# Design review: an antibody Fv against a Cytophagales copper/potassium-transporting ATPase

## The starting design and how it sits

The target is a putative copper/potassium-transporting ATPase from Cytophagales; the sequence used here may be only one of its domains. The binder is an antibody Fv, numbered sequentially along each chain rather than by an antibody scheme. All structures and binding outcomes below are computed predictions; nothing has been measured.

Target: MKTHTFEHTNIKCAACEEKIQGAFAQEARIDSFQVDLQHADRPLTVQTGDNMTTEEVSNLIYKAGYEAKPAKKGLFKKLFNK

Starting design: VH: EVQLQQSGAELVKPGASVKLSCTASGFTFYTLYQHWVKQRPEQGLEWIGRINLVSGATKYDPKFQGKATITADTSSNTAYLQLSSLTSEDTAVYYCARVYNGFYWGQGTTLTVSS VL: DIVLTQSQKFMSTSVGDRVSVTCKASQNVGSSVAWYQQKPGQSPKALIYSASNRHSGVPDRFTGSGSGTDFTLTISNVQSEDLAEYFCQQGYDIPYTFGGGTKLEIK

Backbone model:
């Protein structure tokens, strides 16, 4: 089980979280998630199986219509996010 | 407050079936699976299976294939464990659980299978 | 199935002591180990997730360490309320599996 942290997202409301939930439910490797809607940056925590990368989680968020930036500086990952 | 509330203790006869329930409330995070675990003193903790709370898809430990059936009713936030063809080996405490920084456990349901 | 072995079934200690409960996996499970406390007549309660992360509300005298196959739960400054059985669990692959448990007794 792996924890992925995204320090900044544009996930702003309960309807946004429901869209994320719908996208995540199709991915068997995702166990749970939480967005801190009280924090200005809307940070997101996602728990997954060990074989899921943070990039794969980020791509699912993007396909759902949202953006999330990983908590740690992978300058390499930053260069790949379009 | 976060709770997984399980149904009360059951005393049933061999050969019968039983359906145990687990109702979730107070969660501030989204969990995608509800799990069931069996506990016996000498065999310890055994994972039975899980259900995807959005799609209804299930996965079972092969040891429980044909014994256990997991279902859910999303409108009531309730999941169920049905056990069929009960024997003395099914006497145990049954827990429901959700993943939130490890397993978050219900209080357990004691099932006694006795003639 | 991934087997988790807790080699000590019973441990005896005194208030204020430090104890370590060990868990060995039959294969590499990364950091996908959780630790639970179960007091008599109660359900298990989460202590540690992802090998070393403390669950909210868990005193900082509980620490988890290890990765791969060897994992340890350390209880420093043991208190009388720490009388319980302690289980490791792997969440790496289904079926999820548990250690056999370690019962901590306090003299």
């Amino acid at each position: 089980m792996k924890t992925h942290t995204f320090e900044h997202t544009n996930i702003k409301c309960a309807a946004c979280e429901e869209k994320i939930q719908g996208a995540f439910a199709q991915e068997a490797r995702i166990d749970s998630f939480q967005v801190d809607l009280q924090h200005a940056d809307r940070p997101l925590t996602v728990q997954t199986g060990d074989n899921m990368t943070t990039e794969e989680v980020s791509n699912l968020i993007y396909k759902a219509g949202y953006e999330a930036k990983p908590a740690k500086k992978g300058l390499f990952k930053k260069l790949f996010n379009k | 407050e976060v709770q997984l509330q399980q149904s009360g203790a059951e005393l049933v006869k061999p050969g019968a079936s039983v359906k145990l329930s687990c109702t979730a409330s107070g969660f501030t995070f989204y969990t995608l699976y509800q799990h069931w675990v069996k506990q016996r003193p000498e065999q310890g903790l055994e994972w039975i299976g899980r259900i995807n709370l959005v799609s209804g898809a299930t996965k079972y430990d092969p040891k429980f294939q044909g014994k256990a059936t997991i279902t859910a009713d999303t409108s009531s936030n309730t999941a169920y464990l049905q056990l069929s063809s009960l024997t003395s080996e099914d006497t145990a405490v049954y827990y429901c659980a959700r993943v939130y920084n490890g397993f978050y456990w219900g209080q357990g349901t004691t099932l006694t299978v006795s003639s | 199935d991934i087997v988790l072995t807790q080699s000590q079934k019973f441990m005896s200690t005194s208030v204020g002591d430090r104890v370590s409960v060990t868990c060995k996996a039959s294969q590499n499970v990364g950091s996908s180990v959780a630790w639970y406390q179960q007091k008599p007549g109660q359900s298990p309660k989460a202590l540690i997730y992802s090998a070393s992360n403390r669950h909210s509300g868990v005193p900082d005298r509980f620490t988890g360490s290890g990765s791969g196959t060897d994992f340890t739960l350390t209880i420093s400054n043991v208190q009388s309320e720490d009388l319980a059985e302690y289980f490791c669990q792997q969440g790496y692959d289904i079926p999820y599996t548990f250690g056999g448990g370690t019962k901590l007794e306090i003299k």

In the starting model, the heavy chain does most of the work. Its first loop, CDR-H1, lies along a target helix and the neighboring strand. Heavy-chain Tyr30 contacts target Glu17, Gln21 and Phe33, while heavy-chain Leu32 sits against target Phe24, Ala25, Ile30 and Asp31. Both also form backbone-to-backbone hydrogen bonds, with target Phe33 and Asp31 respectively. Heavy-chain Val54 in CDR-H2 covers target Gln21 and Ala25, and in CDR-H3 Val99 touches target Met1 and Asp31 while Asn101 hydrogen-bonds to target Gln47. The light chain adds Ser32 and Tyr92, both at target Asp50. This design is the first baseline.

## Leucine in place of light-chain Ile94

Taken on its own, leucine in place of light-chain Ile94 appears to be neutral for predicted binding, and the baseline stays. This CDR-L3 residue has no steady target contact before or after the mutation. Exchanging one hydrophobic side chain for another of similar size, away from the target, plausibly changes little.

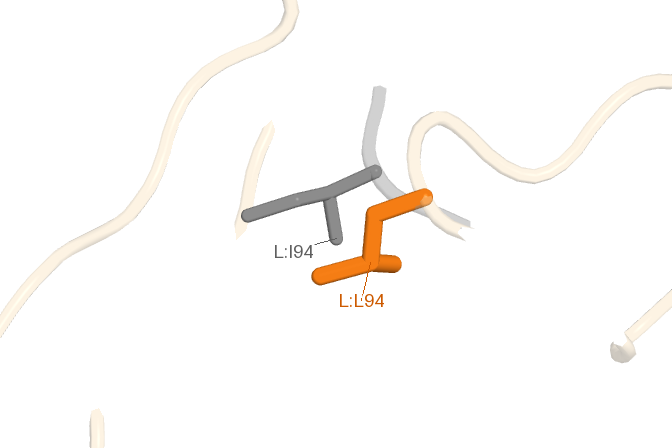
Leucine (orange) in place of light-chain Ile94 (gray), with no target residue close enough to be drawn in blue. In every panel, a dashed line is a polar contact in that particular model; the text goes by what most predictions agree on, which may be fewer bonds.

## Phenylalanine in place of heavy-chain Tyr30, with proline for light-chain Val29 and tyrosine for light-chain Ser31

Introduced into the baseline, these three mutations produce a loss in predicted binding, so none is kept. Heavy-chain Tyr30 hydrogen-bonds to target Glu17, which phenylalanine's side chain cannot do. The two light-chain residues only graze target Asp50. The variant has no reliable modelled pose, and the trio cannot be separated, so the lost hydrogen bond is only a possible contributor.

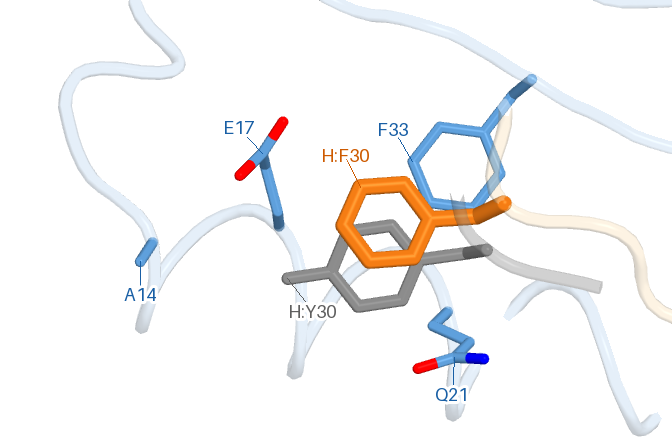
Phenylalanine in place of heavy-chain Tyr30, near target Ala14, Glu17, Gln21 and Phe33.

## Isoleucine in place of heavy-chain Phe29, with tyrosine for heavy-chain Leu32 and glycine for light-chain Ser32

Scored together, these three mutations give a neutral verdict: predicted binding is about level, and the baseline stays. Isoleucine still rests against target Gln34. Tyrosine at heavy-chain 32 reaches more of the target, adding Gln21 and Phe33, while glycine gives up light-chain Ser32's hydrogen bonds to target Asp50 and the backbone of Met1. Hydrogen bonds from heavy-chain Thr28, Tyr30 and Asn52 also disappear. The gains and losses may offset one another.

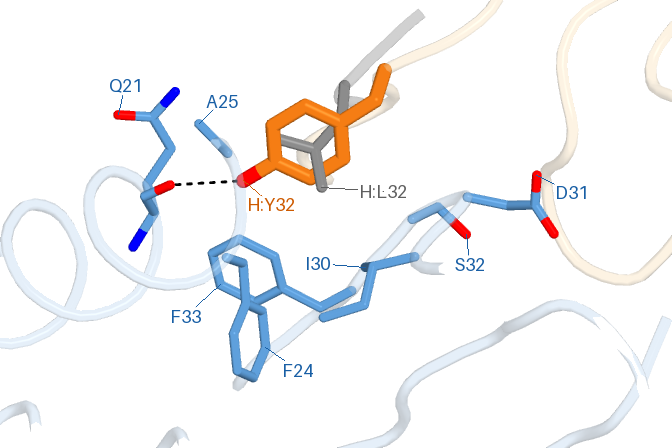
Tyrosine in place of heavy-chain Leu32, among target Gln21, Phe24, Ala25, Ile30, Asp31, Ser32 and Phe33.

## Isoleucine in place of heavy-chain Phe29, with aspartate for heavy-chain Val54 and asparagine for light-chain Tyr96

A quick pass on this trio: it seems to hurt predicted binding badly, and the baseline stays. Heavy-chain Val54 sits against target Gln21 and Ala25, and a charged aspartate is probably a poor replacement for that hydrophobic contact. Light-chain Tyr96 has only a marginal contact with target Asp31. No dependable pose emerges for the variant, so the share of each mutation is unknown.

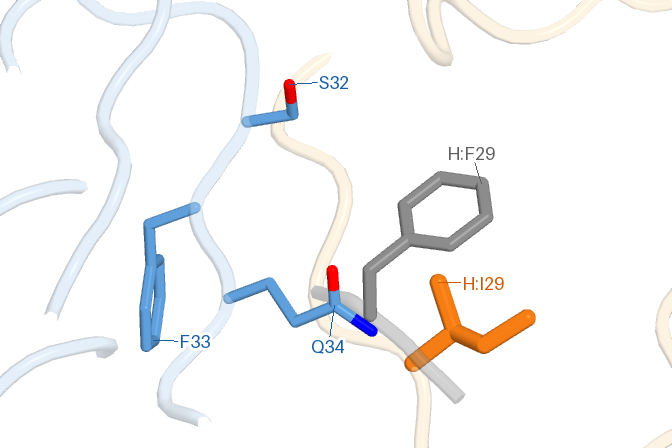
Isoleucine in place of heavy-chain Phe29, laid onto the earlier design's pose near target Ser32, Phe33 and Gln34.

## Proline in place of heavy-chain Val54, with isoleucine for heavy-chain Tyr100

Taken as a pair, these mutations appear to be neutral for predicted binding, and the baseline stays. Proline keeps the contact with target Ala25 but loses the one with Gln21. At heavy-chain 100, both tyrosine and isoleucine make only slight contact with target Gln47. Proline is still nonpolar, which may be why this surface tolerates it.

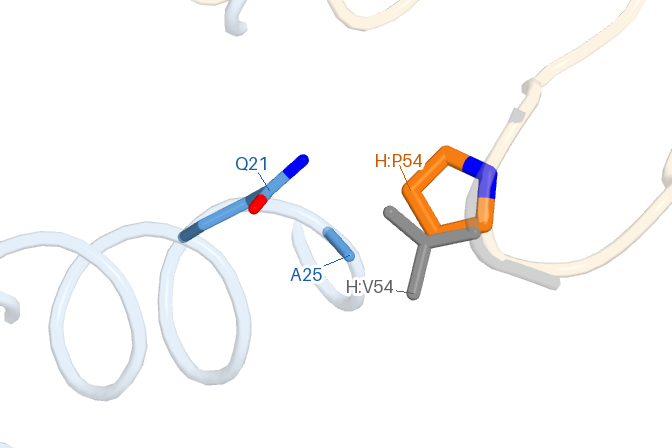
Proline in place of heavy-chain Val54, beside target Gln21 and Ala25.

## Asparagine in place of heavy-chain Phe29

Introduced into the baseline by itself, asparagine in place of heavy-chain Phe29 produces a loss in predicted binding, and the baseline stays. Phenylalanine lies against target Gln34 in CDR-H1. Asparagine is smaller and polar, so it likely gives up hydrophobic surface there. The variant's pose is too uncertain to show what replaces that contact.

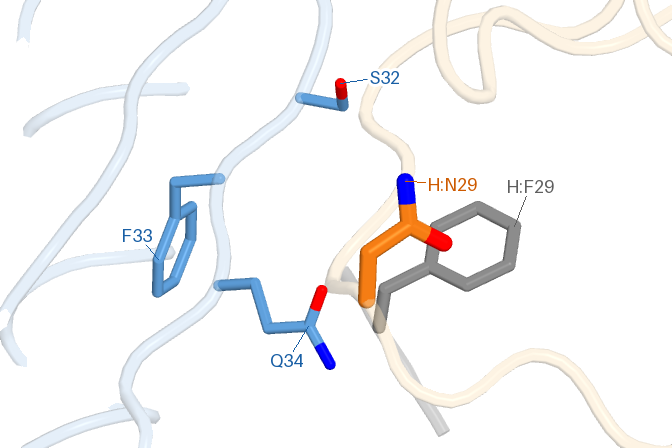
Asparagine in place of heavy-chain Phe29, near target Ser32, Phe33 and Gln34.

## Aspartate in place of heavy-chain Tyr30, with valine for heavy-chain Asn52 and phenylalanine for heavy-chain Tyr100

Scored as a trio, the verdict is a large predicted loss, and the baseline stays. Aspartate puts a negative charge where heavy-chain Tyr30 had met target Glu17, so repulsion between like charges is a reasonable suspicion. Valine also cannot repeat the side-chain hydrogen bond from heavy-chain Asn52 to the backbone of target Ala25. With no trustworthy pose, neither effect can be isolated.

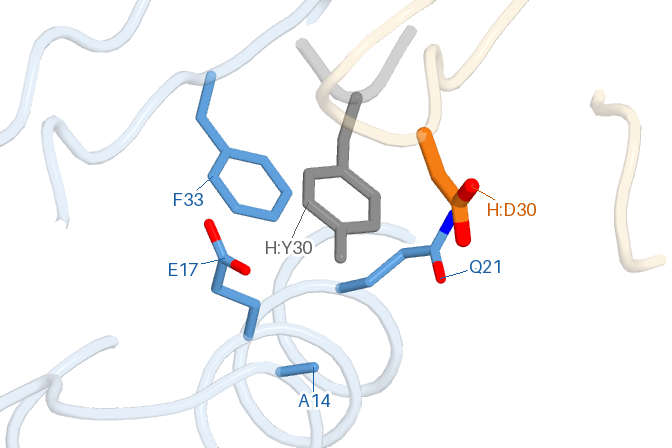
Aspartate in place of heavy-chain Tyr30, laid onto the earlier design's pose near target Ala14, Glu17, Gln21 and Phe33.

## Serine in place of heavy-chain Phe29, with tryptophan for light-chain Ser32 and arginine for light-chain Tyr96

A quick pass on these three mutations: they seem to hurt predicted binding severely, and the baseline stays. Serine is small and polar where heavy-chain Phe29 covers target Gln34. Bulky tryptophan replaces a light-chain serine that hydrogen-bonds to target Asp50 and the backbone of Met1. Either change could plausibly cost binding, but the model is too unsettled to apportion the loss.

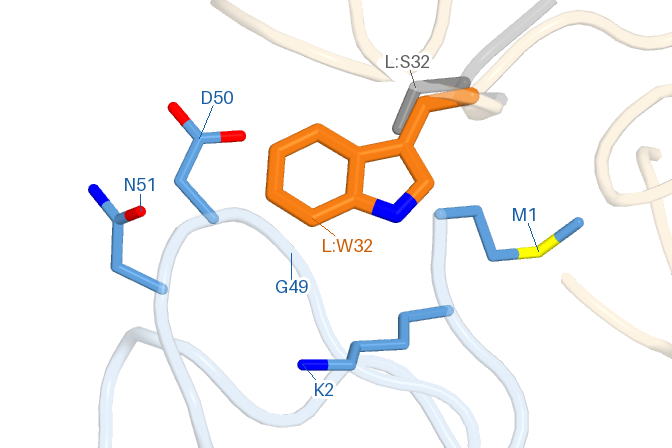
Tryptophan in place of light-chain Ser32, near target Met1, Lys2, Gly49, Asp50 and Asn51.

## Leucine in place of heavy-chain Val99

Taken on its own, leucine in place of heavy-chain Val99 appears to favor binding in the predictions, and it joins the baseline. This CDR-H3 residue keeps its contacts with target Met1 and Asp31, and its backbone now hydrogen-bonds to target Ser32. Nearby, heavy-chain Arg50 forms a salt bridge with target Asp31, and heavy-chain Tyr100 settles against target Ser32 and Gln47. Leucine's slightly larger hydrophobic side chain may help this region pack.

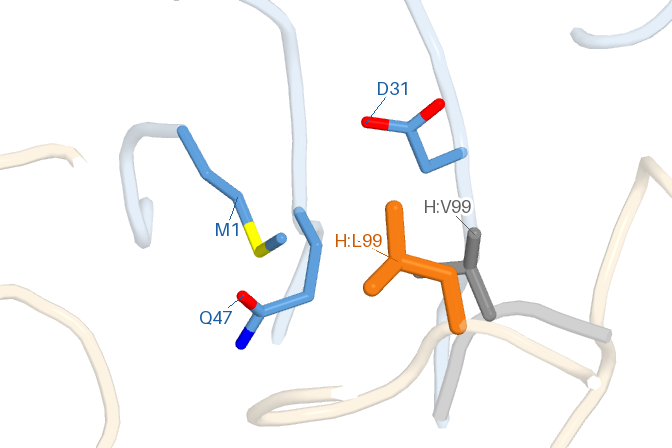
Leucine in place of heavy-chain Val99, near target Met1, Asp31 and Gln47.

## Serine in place of heavy-chain Tyr33, with histidine for light-chain Ser50

Introduced into the new baseline, this pair produces a loss in predicted binding, and neither mutation is kept. Heavy-chain Tyr33 hydrogen-bonds to the backbone of target Ala28 and lies against Asp31; serine makes only slight contact with Ile30 and Asp31. Histidine gains a contact with target Thr3, evidently without compensating. Serine is probably too small to replace the tyrosine, though the pair was not separated.

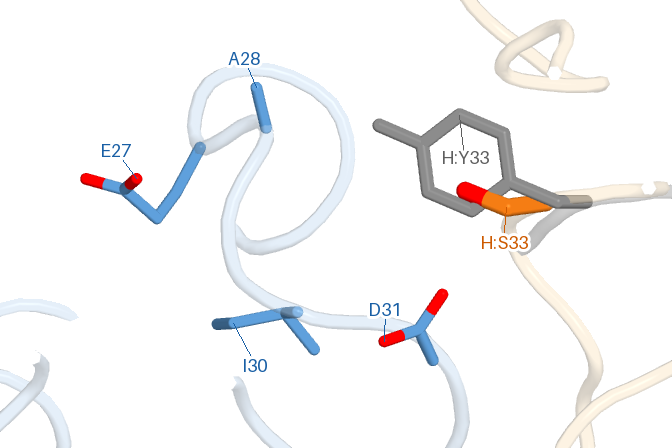
Serine in place of heavy-chain Tyr33, near target Glu27, Ala28, Ile30 and Asp31.

## Tryptophan in place of heavy-chain Tyr30, with serine for heavy-chain Tyr33 and phenylalanine for heavy-chain Tyr100

Scored together, these mutations earn a verdict of predicted loss, and the baseline stays. Tryptophan keeps the contacts of heavy-chain Tyr30 and adds target Glu18. Phenylalanine loses a hydrogen bond to target Gln34 but gains contact with Thr45. Serine again gives up the hydrogen bond to the backbone of target Ala28, which may be the main cost, although this variant cannot prove it.

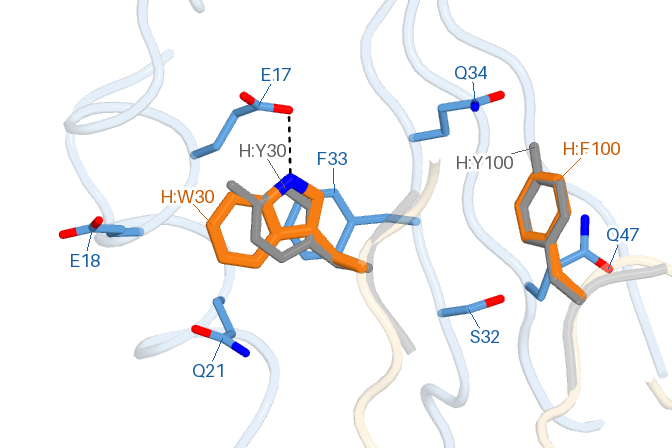
Tryptophan in place of heavy-chain Tyr30 and phenylalanine in place of heavy-chain Tyr100, among target Glu17, Glu18, Gln21, Ser32, Phe33, Gln34 and Gln47.

## Arginine in place of heavy-chain Tyr30, with phenylalanine for heavy-chain Tyr100 and valine for light-chain Gly91

A quick pass on this trio: it seems to help predicted binding greatly, and all three mutations join the baseline. Arginine retains the contacts with target Glu17, Gln21 and Phe33, adding a salt bridge to Glu17 and a hydrogen bond to Gln21. Phenylalanine keeps its neighbors but loses the hydrogen bond to target Gln34, and valine now rests against target Met1. Opposite charges at Glu17 offer one plausible reason, but the credit belongs to the combination.

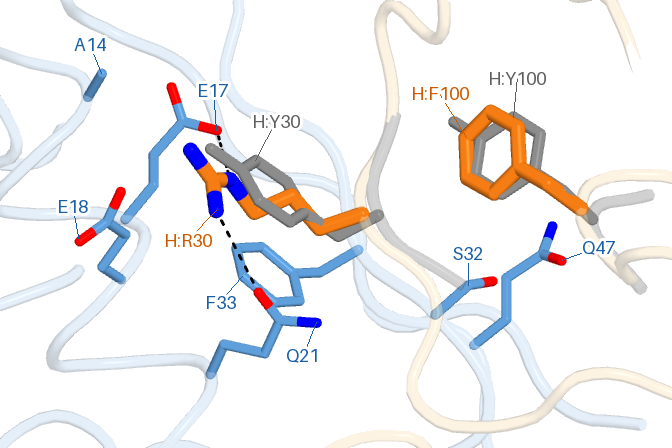
Arginine in place of heavy-chain Tyr30 and phenylalanine in place of heavy-chain Tyr100, among target Ala14, Glu17, Glu18, Gln21, Ser32, Phe33 and Gln47.

## Isoleucine in place of heavy-chain Thr28, with tyrosine for heavy-chain Phe29

Taken as a pair, these mutations appear to disfavor binding strongly in the predictions, and the baseline stays. Tyrosine still lies against target Gln34. Isoleucine, whose side chain cannot hydrogen-bond, loses both of heavy-chain Thr28's hydrogen bonds to that same glutamine. Heavy-chain Thr31 also drops its hydrogen bonds to target Gln21 and Asp31. The lost polar contacts probably matter, but the two mutations remain confounded.

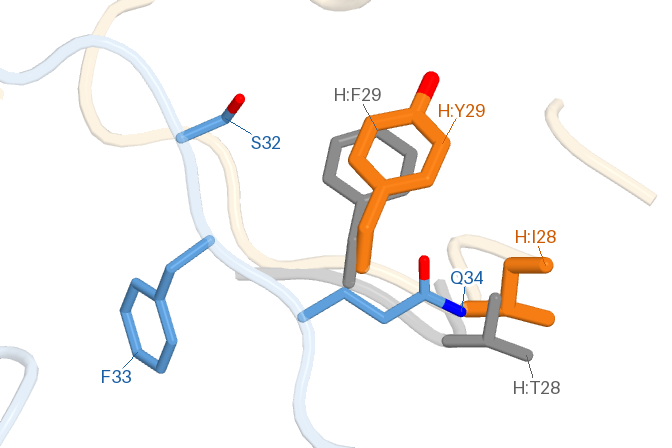
Isoleucine in place of heavy-chain Thr28 and tyrosine in place of heavy-chain Phe29, near target Ser32, Phe33 and Gln34.

## Leucine in place of heavy-chain Phe29, with serine for heavy-chain Leu32 and glycine for heavy-chain Leu99

Introduced into the baseline, these three mutations produce a large loss in predicted binding, and the baseline stays. Heavy-chain Leu32 touches target Phe24, Ala25, Ile30, Asp31 and Phe33, while heavy-chain Leu99 covers target Met1 and Asp31. Serine and glycine remove much of that hydrophobic surface, a likely cause of the loss. The pose is not reliable enough to divide the blame.

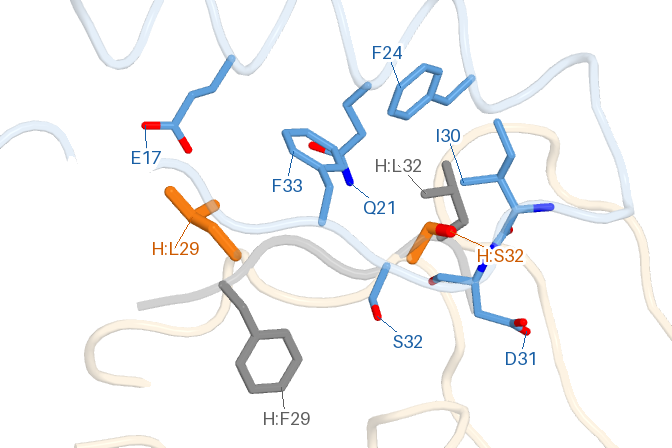
Serine in place of heavy-chain Leu32 and leucine in place of heavy-chain Phe29, laid onto the earlier design's pose among target Glu17, Gln21, Phe24, Ile30, Asp31, Ser32 and Phe33.

## Arginine in place of light-chain Tyr92

Scored by itself, arginine in place of light-chain Tyr92 gets a neutral verdict: predicted binding is about level, and the baseline stays. Tyrosine rests against target Asp50; arginine forms a salt bridge with it. One favorable contact seems to replace another, with no net predicted benefit from the added charge.

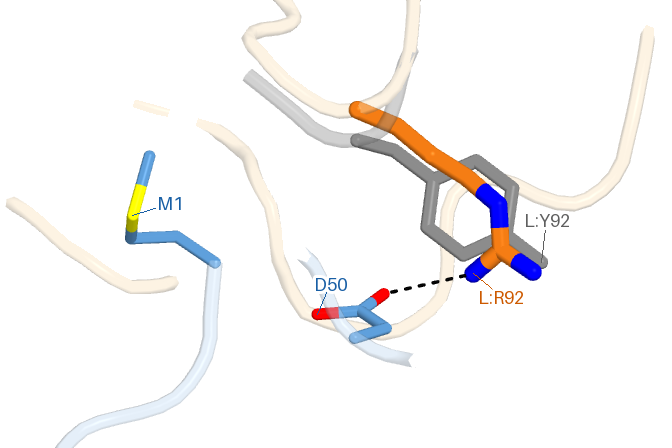
Arginine in place of light-chain Tyr92, near target Met1 and Asp50.

## Tyrosine in place of heavy-chain Arg30, with isoleucine for light-chain Val91

A quick pass on this pair: it seems neutral for predicted binding, and the baseline stays. Tyrosine loses arginine's salt bridge to target Glu17 and hydrogen bond to Gln21, but keeps contact with Glu17, Gln21 and Phe33 and the backbone pairing with Phe33. Isoleucine has less contact with target Met1 than valine. The shared contacts at heavy-chain 30 may therefore matter more than the charge, though an offset between the two mutations is possible.

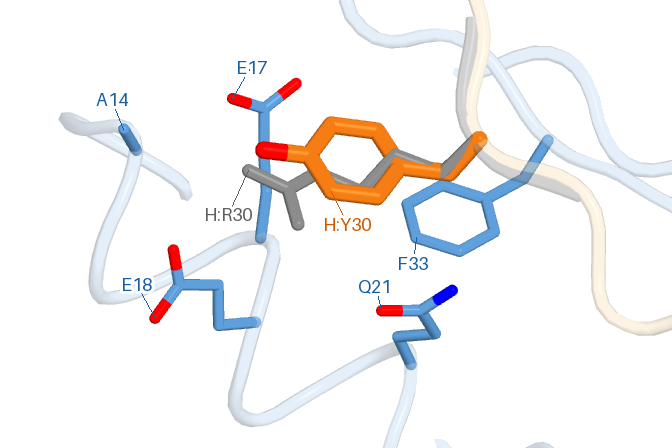
Tyrosine in place of heavy-chain Arg30, among target Ala14, Glu17, Glu18, Gln21 and Phe33.

## Leucine in place of light-chain Val91, with leucine for light-chain Ile94

Taken as a pair, these mutations appear to favor binding in the predictions, and both join the baseline. The contacts do not explain the gain: leucine at light-chain 91 has less contact with target Met1 than valine did, and light-chain 94 still has no steady contact. Leucine at 94 was neutral alone in the starting design, but that does not settle its role here.

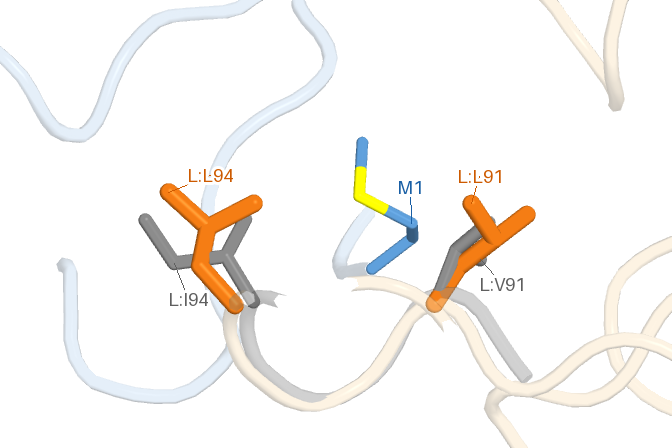
Leucine in place of light-chain Val91 and leucine in place of light-chain Ile94, near target Met1.

## The best design

The last baseline is the overall best, predicted to bind far better than the starting design. It carries heavy-chain Arg30, Leu99 and Phe100, and light-chain Leu91 and Leu94.

Best design: VH: EVQLQQSGAELVKPGASVKLSCTASGFTFRTLYQHWVKQRPEQGLEWIGRINLVSGATKYDPKFQGKATITADTSSNTAYLQLSSLTSEDTAVYYCARLFNGFYWGQGTTLTVSS VL: DIVLTQSQKFMSTSVGDRVSVTCKASQNVGSSVAWYQQKPGQSPKALIYSASNRHSGVPDRFTGSGSGTDFTLTISNVQSEDLAEYFCQQLYDLPYTFGGGTKLEIK

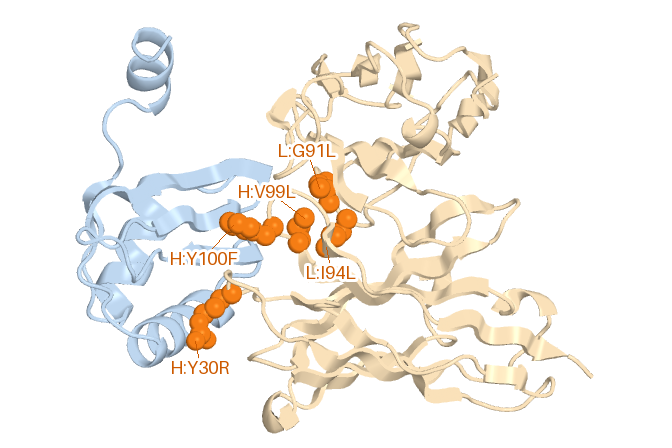
The whole final complex, with the target in pale blue, the binder in pale orange and the side chains that differ from the start as orange spheres.

## What this target wants from a binder

The predictions favor a heavy-chain-led interface centered on CDR-H1. At heavy-chain 29, keep phenylalanine: asparagine alone lowers predicted binding, while isoleucine is tolerated in one combination but not another. At 32, favor a sizable side chain that can cover the target's Phe24, Ala25 and Asp31; leucine serves well and tyrosine was tolerated in combination. Keep Tyr33, since both variants with serine there lose, and Thr28 for its hydrogen bonds to target Gln34.

Heavy-chain 30 suits a side chain long enough to lie across target Glu17, Gln21 and Phe33. Arginine came in with a large gain, yet returning to tyrosine was neutral, each time alongside other mutations. Avoid aspartate there, beside an acidic residue.

Elsewhere on the heavy chain, Leu99 has the clearest support, as an isolated gain near target Met1 and Asp31. Position 54 favors a nonpolar residue, valine or proline, over aspartate. Phenylalanine at 100 appears in both losing and winning combinations, so it is compatible with strong predicted binding but not a proven cause.

On the light chain, position 92 accepts tyrosine or arginine against target Asp50. Serine at 32 supplies hydrogen bonds, though glycine was tolerated in combination; bulky tryptophan is a risk. Leucine at 91 and 94 is favored as a pair, for reasons the contacts leave open.